Antibody Fv variants against a bacterial nucleotidyltransferase family protein

The target is a nucleotidyltransferase family protein from bacteria.

Target sequence: MNPAECIREHMPELRDEYLVSKIGIFGSYARGEANNASDVDVLVEFSRPVDLFHFISLQERLAEILGRKVDLATPRALKPLIKDQILREVLYL

Starting Fv, numbered sequentially along each chain: VH: EVQLQESGPSLVKPSQTLSLTCSVTGDTSRIYIWSWIRKFPGNKLEYMGYIARNGSTNYHPSLKSRISITRDTSKNQYYLQLNSVTTEDTATYYCASLNDGVWGAGTTVTVSS VL: DIVLTQSPATLSVTPGDSVSLSCRASQSVGSALHWYQQKSHESPRLLIKYAGLRMSGIPSRFSGSGSGTDFTLSINSVETEDFGMYFCQQQFGGPPTFGGGTKLEIK

Folding the sequences together gives this model.
Amino acid sequence: MNPAECIREHMPELRDEYLVSKIGIFGSYARGEANNASDVDVLVEFSRPVDLFHFISLQERLAEILGRKVDLATPRALKPLIKDQILREVLYL
Amino acid sequence: EVQLQESGPSLVKPSQTLSLTCSVTGDTSRIYIWSWIRKFPGNKLEYMGYIARNGSTNYHPSLKSRISITRDTSKNQYYLQLNSVTTEDTATYYCASLNDGVWGAGTTVTVSS
Amino acid sequence: DIVLTQSPATLSVTPGDSVSLSCRASQSVGSALHWYQQKSHESPRLLIKYAGLRMSGIPSRFSGSGSGTDFTLSINSVETEDFGMYFCQQQFGGPPTFGGGTKLEIK
Repeated sequence: MNPAECIREHMPELRDEYLVSKIGIFGSYARGEANNASDVDVLVEFSRPVDLFHFISLQERLAEILGRKVDLATPRALKPLIKDQILREVLYL
Repeated sequence: EVQLQESGPSLVKPSQTLSLTCSVTGDTSRIYIWSWIRKFPGNKLEYMGYIARNGSTNYHPSLKSRISITRDTSKNQYYLQLNSVTTEDTATYYCASLNDGVWGAGTTVTVSS
Repeated sequence: DIVLTQSPATLSVTPGDSVSLSCRASQSVGSALHWYQQKSHESPRLLIKYAGLRMSGIPSRFSGSGSGTDFTLSINSVETEDFGMYFCQQQFGGPPTFGGGTKLEIK
């Protein structure tokens, strides 16, 4: 099952337990360039502000759901130089 | 409900290693970060560090040279080691899930000759 | 480290009084400021998360407000079981830190 499908199946949990309002995949998986060694780049927005421990816990939960390492980011944390590229390529779920 | 309980010696001599165990019962399926916190005489609380479900650790910079947090997932236990203790390490020690606001009752450790 | 400064250190009140406890952060934590109650010989009890989200089972007389650096815990009509220590806590940036506490005691 591809990462997007796995995340979609867990969307009620992500919204209800992890306060996710918007979530998408970017990077090599979004461009169709991923291989078996690729980490999954995930962009997330929350329905309310969260702290660092909440963020880390979501990252670990996503890694369990997907069976591989997840690089979790928010739009606010993206460096300006690459932010526009990421927002254009992200596949929101 | 998740319950945490700290255990270990109540008295440790200066220069020795303080070793504590956090035993966890209940449903931990949604808990990813396990922290150690201590409360000094005078009620000051200090975060010491955590261990995550994936085994990664984070330590407060002031303790980094002498702290170790480990786990045994088969026993659902988490361990604190603090090396080279001094009387300034006298405190009540707690394990906690800070995301859920769940803490153990605490165990008081005195460091004295 | 983000320093949390609580005031007053001690607050003496009669049951039925309404009170406010202050927590000030040395730099912004957004809304990620949490409040605990701790009574003698008990575990800390989480009252409020994220400045204003009251935890399940916490009486409605407890409320929180604030953002950025200035935060308030309010207790409307203090009851006898409310006496004890109150701490603010953050885990937004750097290592988690705690305020020095406010002791709520009977006048």

All structures and binding effects described here are computed predictions, not measurements.

The first variant changes A to Y at light-chain position 32, and the predicted loss is large. The alanine only grazes target D51, and with tyrosine the model cannot place the antibody with confidence. The ring may be too bulky for this spot, though there are no reliable new contacts to check. The starting design remains the running best.

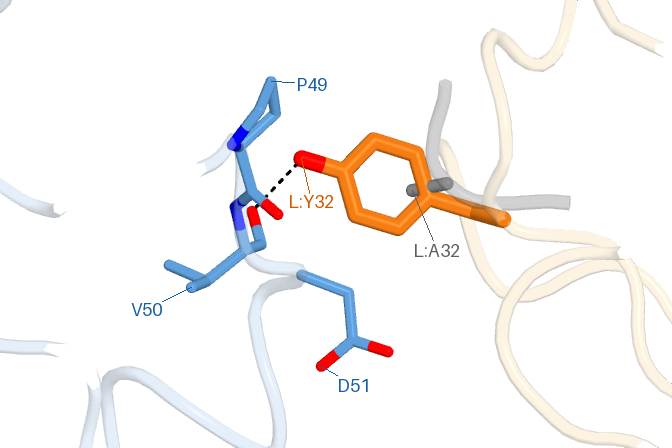
Light-chain A to Y at position 32, with the old side chain in gray, the new one in orange, and target P49, V50 and D51 in blue. Throughout, dashed lines are the polar contacts of just the one model drawn; some don't hold up in repeat predictions, and the text doesn't count them.

With N to R at heavy-chain position 54, the modelled interaction gets stronger. Arginine keeps the asparagine's packing and backbone hydrogen bond with target E60 and also reaches target A63. Elsewhere, heavy-chain Y50 meets target I56, heavy-chain A52 meets target E60, and light-chain Y50 adds a hydrogen bond to target D51, while light-chain L53 leaves target R48. A long, positive side chain plausibly suits this acidic stretch of helix. This variant becomes the running best.

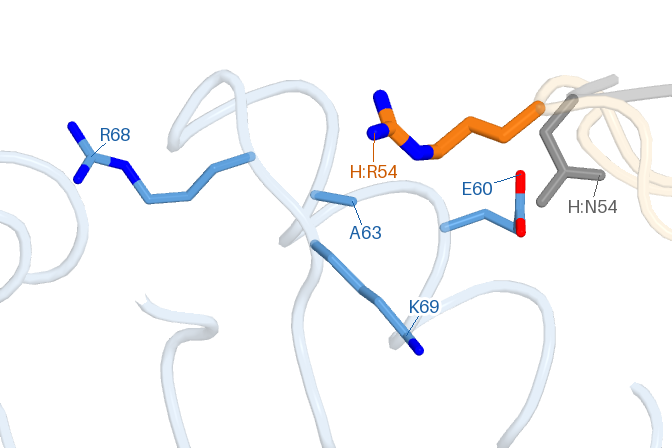
Heavy-chain N to R at position 54, with target E60, A63, R68 and K69.

Changing A to R at heavy-chain position 52 leaves the prediction about level. Alanine touches only target E60, whereas arginine forms a salt bridge with it, hydrogen bonds to target Q59 and lies against target I56. However, heavy-chain R54 loses its backbone hydrogen bond to target E60 and heavy-chain Y47 leaves target F53, which may offset the additions. The substitution is not kept.

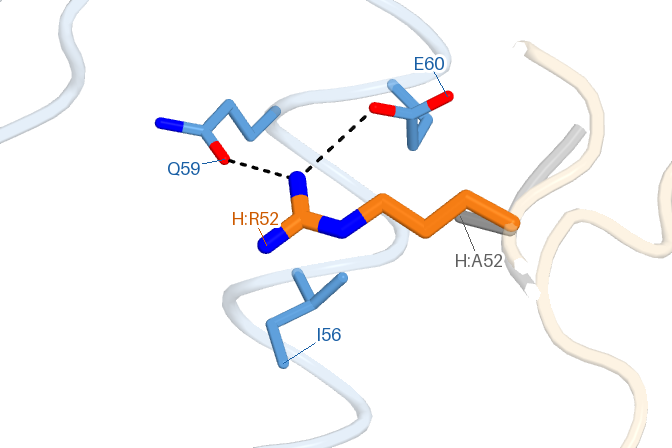
Heavy-chain A to R at position 52, beside target I56, Q59 and E60.

Next comes N to H at heavy-chain position 99, which scores about the same as the running best. Asparagine hydrogen bonds to target S57 and the backbone of target F53. Histidine gives up those bonds but stays against F53 and adds contact with target H54, while heavy-chain Y47 loses target F53. It looks like an even trade of polar bonds for packing, and the running best stands.

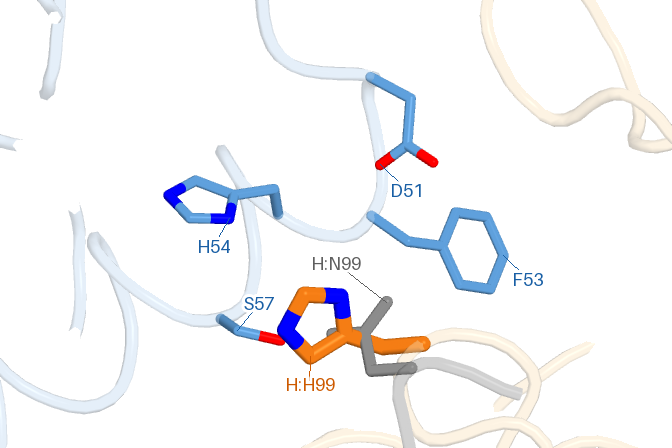
Heavy-chain N to H at position 99, with target D51, F53, H54 and S57.

P to V at light-chain position 96 brings no clear predicted change. Both side chains rest against target F53, so one small nonpolar group apparently serves as well as the other. Proline stays.

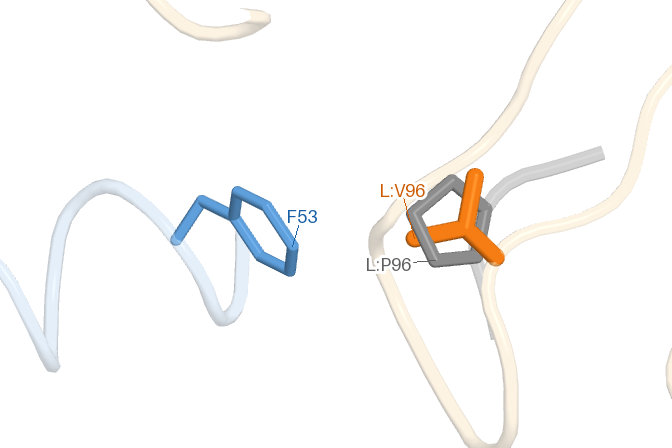
Light-chain P to V at position 96, next to target F53.

The next variant combines heavy-chain Y to A at position 32, A to G at position 52 and R to M at position 54 with light-chain Y to I at position 50. It scores far below the running best. Heavy-chain Y32 lies across target S57, E60, R61 and E64 and hydrogen bonds to E64, but alanine reaches only S57. Glycine hardly meets target E60, and methionine keeps the backbone bond to E60 while exchanging target A63 for E64. Light-chain I50 packs along the target loop but lacks the tyrosine's hydrogen bonds to D51. Heavy-chain S56 gains a hydrogen bond to target E60. Losing the tyrosines is a plausible cause, though no substitution is isolated.

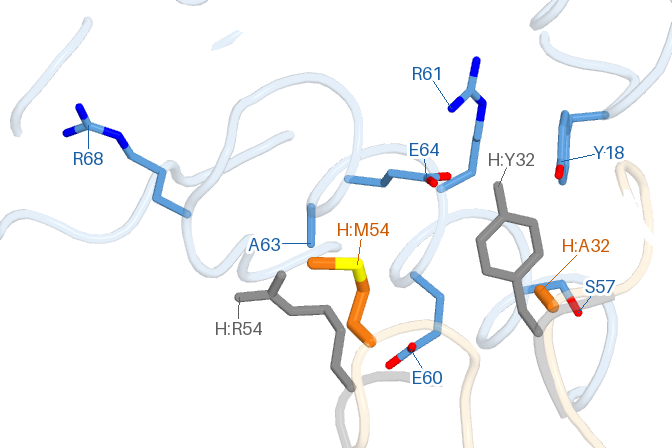
Heavy-chain R to M at position 54 and Y to A at position 32, with target S57, E60, R61, A63 and E64.

After G to D at light-chain position 30, the design is about as likely to bind, by the model. Glycine has no lasting contact with the target, and aspartate merely brushes target P49. Heavy-chain Y47 leaves target F53, heavy-chain N99 loses its bond to that residue's backbone, and light-chain Y50 loses a hydrogen bond to target D51. The contacts do not explain why this costs so little. Glycine is retained.

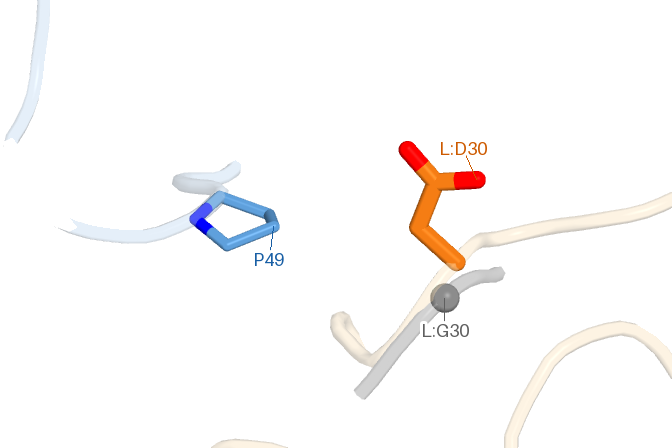
Light-chain G to D at position 30, near target P49.

R to K at heavy-chain position 53 scores level with the running best and is not adopted. Lysine preserves the salt bridge with target E64, although the backbone hydrogen bond to target E60 goes. This suggests that positive charge matters more here than the particular shape of arginine.

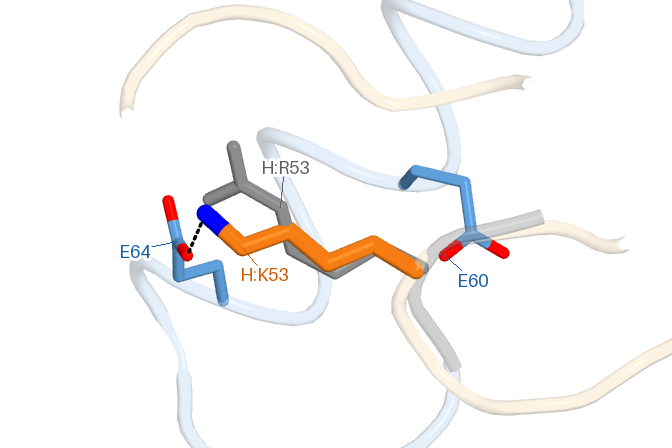
Heavy-chain R to K at position 53, with target E60 and E64.

Heavy-chain Y to E at position 32, R to E at position 54 and S to D at position 56 come together with light-chain Y to H at position 50. The variant is far less likely to bind, by the model, and has no dependable bound structure. In the running best, these heavy-chain positions sit around target E60, and light-chain Y50 holds target V50 and D51. Carboxylates placed near target E60 and E64 are probably repelled, but that cannot be separated from the loss of the tyrosines.

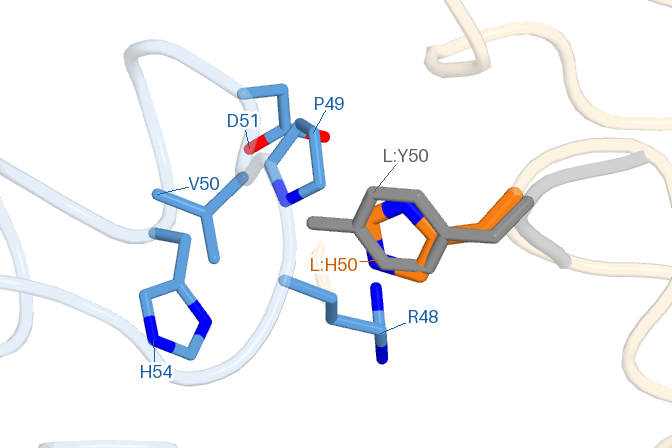
Light-chain Y to H at position 50, overlaid on the earlier design's pose, with target R48, P49, V50, D51 and H54.

Another variant joins heavy-chain L to F at position 98 and N to M at position 99 with light-chain Y to F at position 50 and F to Y at position 92. The modelled interaction gets much weaker. Heavy-chain F98 still meets target F53, but heavy-chain Y47 does not, and heavy-chain M99 lies against target H54 and S57 without the asparagine's hydrogen bonds. Light-chain F50 keeps its packing but no longer hydrogen bonds to target D51. Light-chain Y92 leaves D51 and only skims target L52 and R76. A looser hold around target D51 and F53 may be responsible, with each substitution's share unknown.

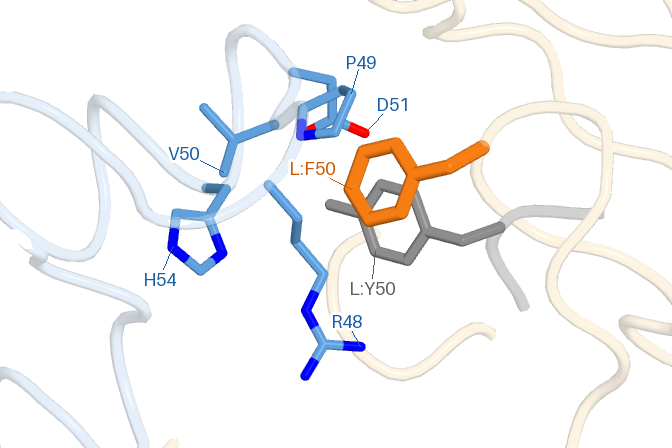
Light-chain Y to F at position 50, with target R48, P49, V50, D51 and H54.

Heavy-chain Y to I at position 32, R to K at position 53 and R to S at position 54, together with light-chain Y to R at position 50, give a large predicted loss. Isoleucine touches target S57 and E60 but misses R61 and E64. Lysine keeps the salt bridge to target E64, and serine hydrogen bonds to target E60. Light-chain R50 gives up target V50 and D51 and brings a positive charge close to target R48, and light-chain H34 loses its bond to D51. Since the lysine is tolerated alone, charge repulsion and lost aromatic contacts seem likelier causes.

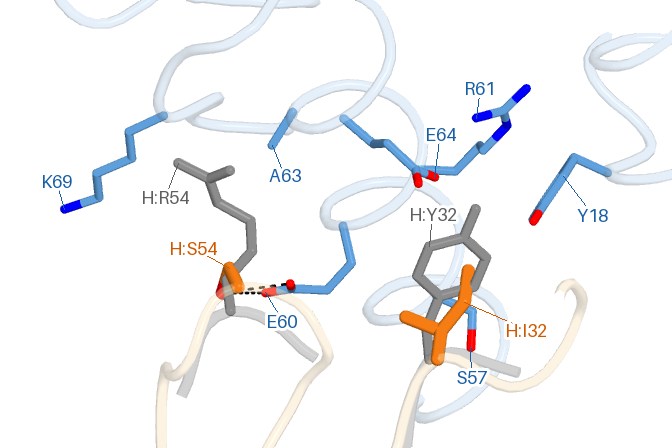
Heavy-chain Y to I at position 32 and R to S at position 54, with target S57, E60, R61, A63 and E64.

With S to V at heavy-chain position 35, the prediction holds steady. Either residue makes only glancing contact with target F53, so the position seems peripheral. Heavy-chain R30 gains packing against target E17, while heavy-chain L98 loses target F53. Serine stays.

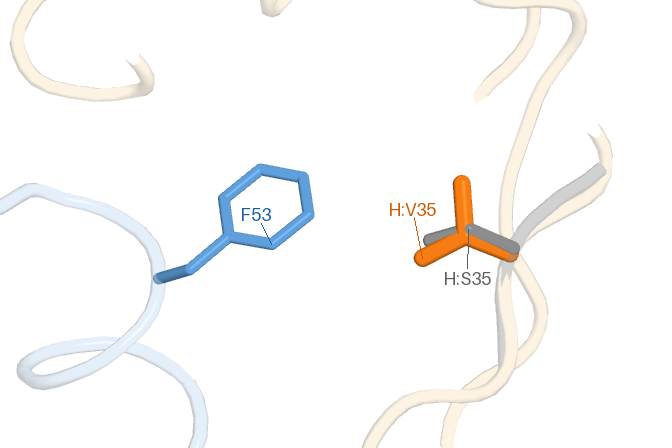
Heavy-chain S to V at position 35, near target F53.

P to S at light-chain position 96 also scores about even with the running best, which is unchanged. Proline sits against target F53, while serine scarcely reaches it. Taken with the valine result, this suggests that the contact contributes little.

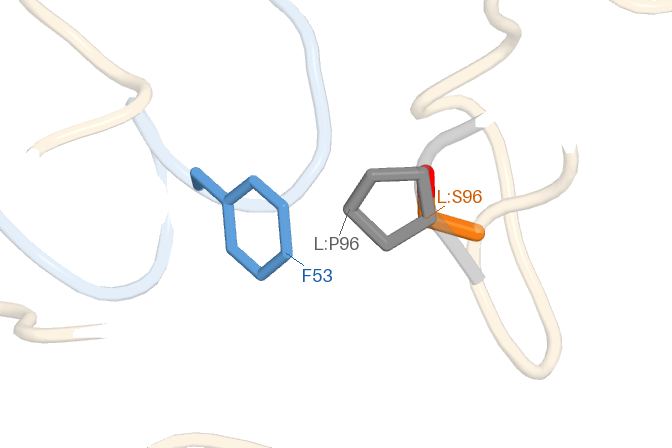
Light-chain P to S at position 96, beside target F53.

Y to G at heavy-chain position 50 makes the modelled interaction weaker. The tyrosine covers target F53 and I56, and glycine has no stable contact with either. As this substitution comes alone, it points to the value of a large side chain over that hydrophobic patch. Tyrosine is retained.

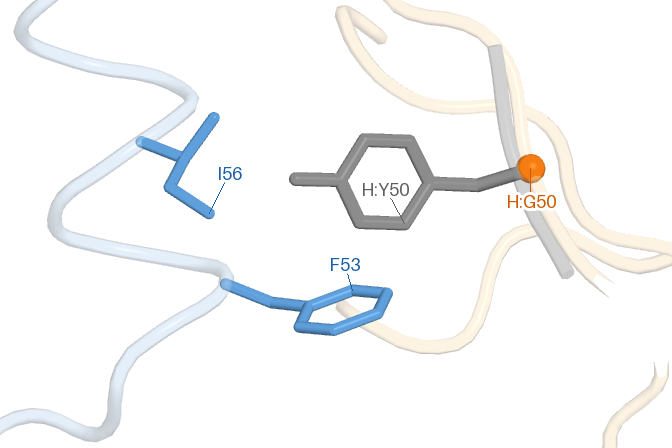
Heavy-chain Y to G at position 50, with target F53 and I56.

The next variant carries heavy-chain R to K at position 30, R to N at position 53 and R to W at position 54, plus light-chain Q to H at position 91. It scores far below the running best. Lysine preserves the salt bridge to target E17, and histidine reproduces the glutamine's contacts with target D51, L52 and F53. Asparagine loses the salt bridge to target E64, while tryptophan keeps target E60 and A63 and spreads to G67 and R68. Removing positive charge beside the acidic helix may outweigh the extra packing, but no single substitution can be blamed.

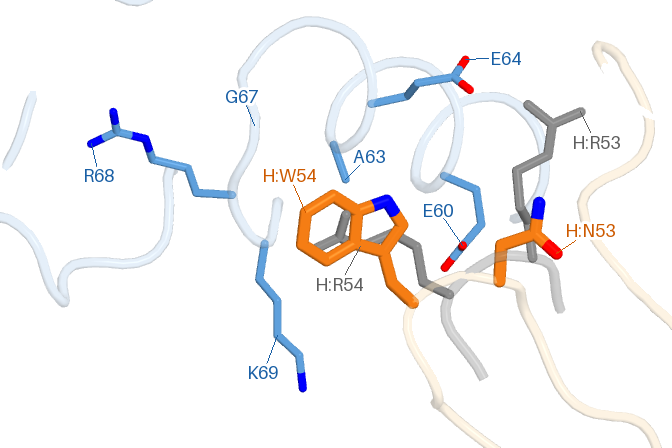
Heavy-chain R to W at position 54 and R to N at position 53, with target E60, A63, E64, G67 and R68.

Heavy-chain A to R at position 52 and R to S at position 54 come together with light-chain S to V at position 31 and G to L at position 94. The result is a predicted gain. Arginine again lies against target I56, hydrogen bonds to Q59 and forms a salt bridge with E60. Serine gives up target A63 but keeps the backbone bond to target E60 and adds another hydrogen bond to it. At light-chain positions that had no steady contact, valine meets target P49 and leucine meets target L52. Heavy-chain N99 loses its hydrogen bonds, and heavy-chain Y47 leaves target F53. The arginine alone is neutral, so the gain may come from its pairing with a smaller neighbor, the new nonpolar contacts, or both. This variant becomes the running best.

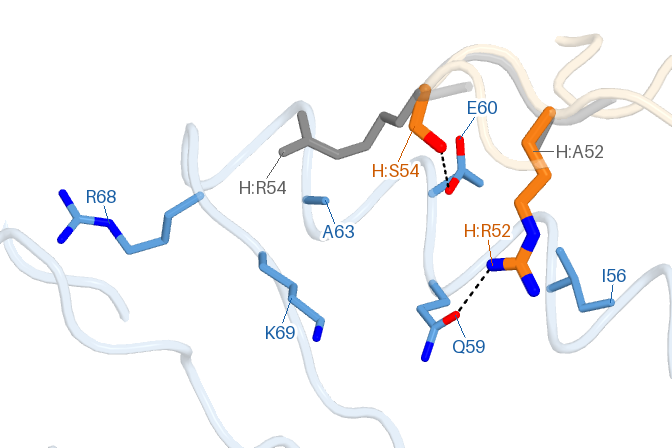
Heavy-chain R to S at position 54 and A to R at position 52, with target I56, Q59, E60 and A63.

On this new background, N to H at heavy-chain position 99 produces no appreciable predicted change. Asparagine now only rests against target F53. Histidine does the same and adds target H54, apparently to little benefit, so asparagine stays.

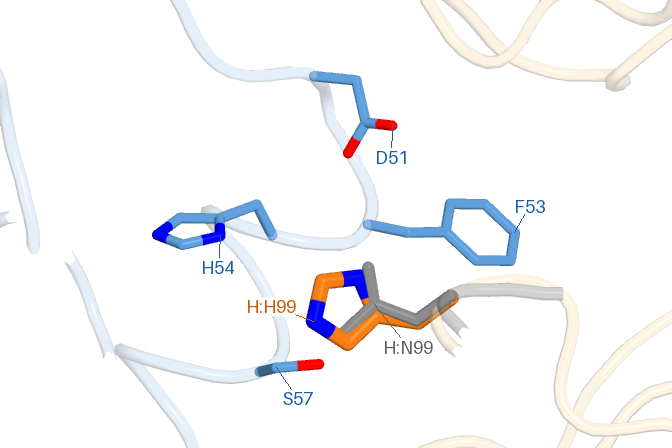
Heavy-chain N to H at position 99, among target D51, F53, H54 and S57.

The overall best differs from the start by heavy-chain A to R at position 52 and N to S at position 54, and light-chain S to V at position 31 and G to L at position 94. It scores far above the starting design, and its interface is predicted with confidence.

Final sequence: VH: EVQLQESGPSLVKPSQTLSLTCSVTGDTSRIYIWSWIRKFPGNKLEYMGYIRRSGSTNYHPSLKSRISITRDTSKNQYYLQLNSVTTEDTATYYCASLNDGVWGAGTTVTVSS VL: DIVLTQSPATLSVTPGDSVSLSCRASQSVGVALHWYQQKSHESPRLLIKYAGLRMSGIPSRFSGSGSGTDFTLSINSVETEDFGMYFCQQQFGLPPTFGGGTKLEIK

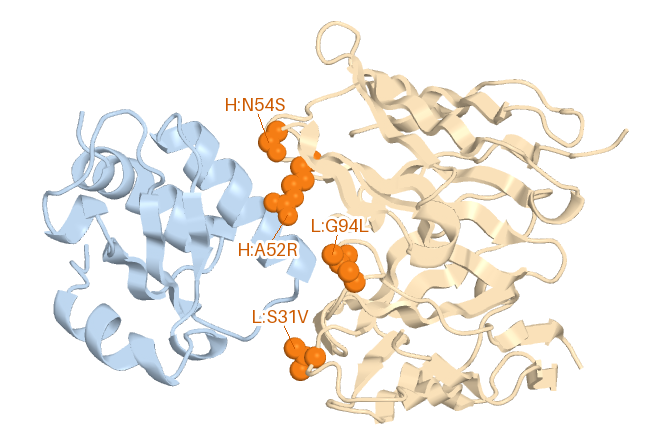
The whole final complex, with the target in pale blue, the binder in pale orange, and side chains that differ from the start as orange spheres.

The predictions favor a binder that surrounds target F53 and I56 with aromatic and nonpolar side chains. Heavy-chain Y50 has the most direct support, and heavy-chain I33 and L98 sit on the same patch. Toward target E60 and E64, they favor positive charges and hydrogen bond donors, supplied by heavy-chain Y32, R52 together with S54, and arginine or lysine at position 53. Around target D51, the favored arrangement has light-chain H34 and Q91 as hydrogen bond partners, tyrosine at position 50 and a small residue at position 32. Light-chain V31 and L94 extend nonpolar contact to target P49 and L52, though they are tested only in combination. Heavy-chain positions 35 and 99 and light-chain positions 30 and 96 tolerate the single substitutions tried.

The clearest things to avoid are a bulky ring at light-chain position 32 and removal of the side chain at heavy-chain position 50. Less directly, the combined variants argue against replacing heavy-chain Y32 or light-chain Y50, stripping positive charge or adding acids near target E60 and E64, and placing a positive charge beside target R48.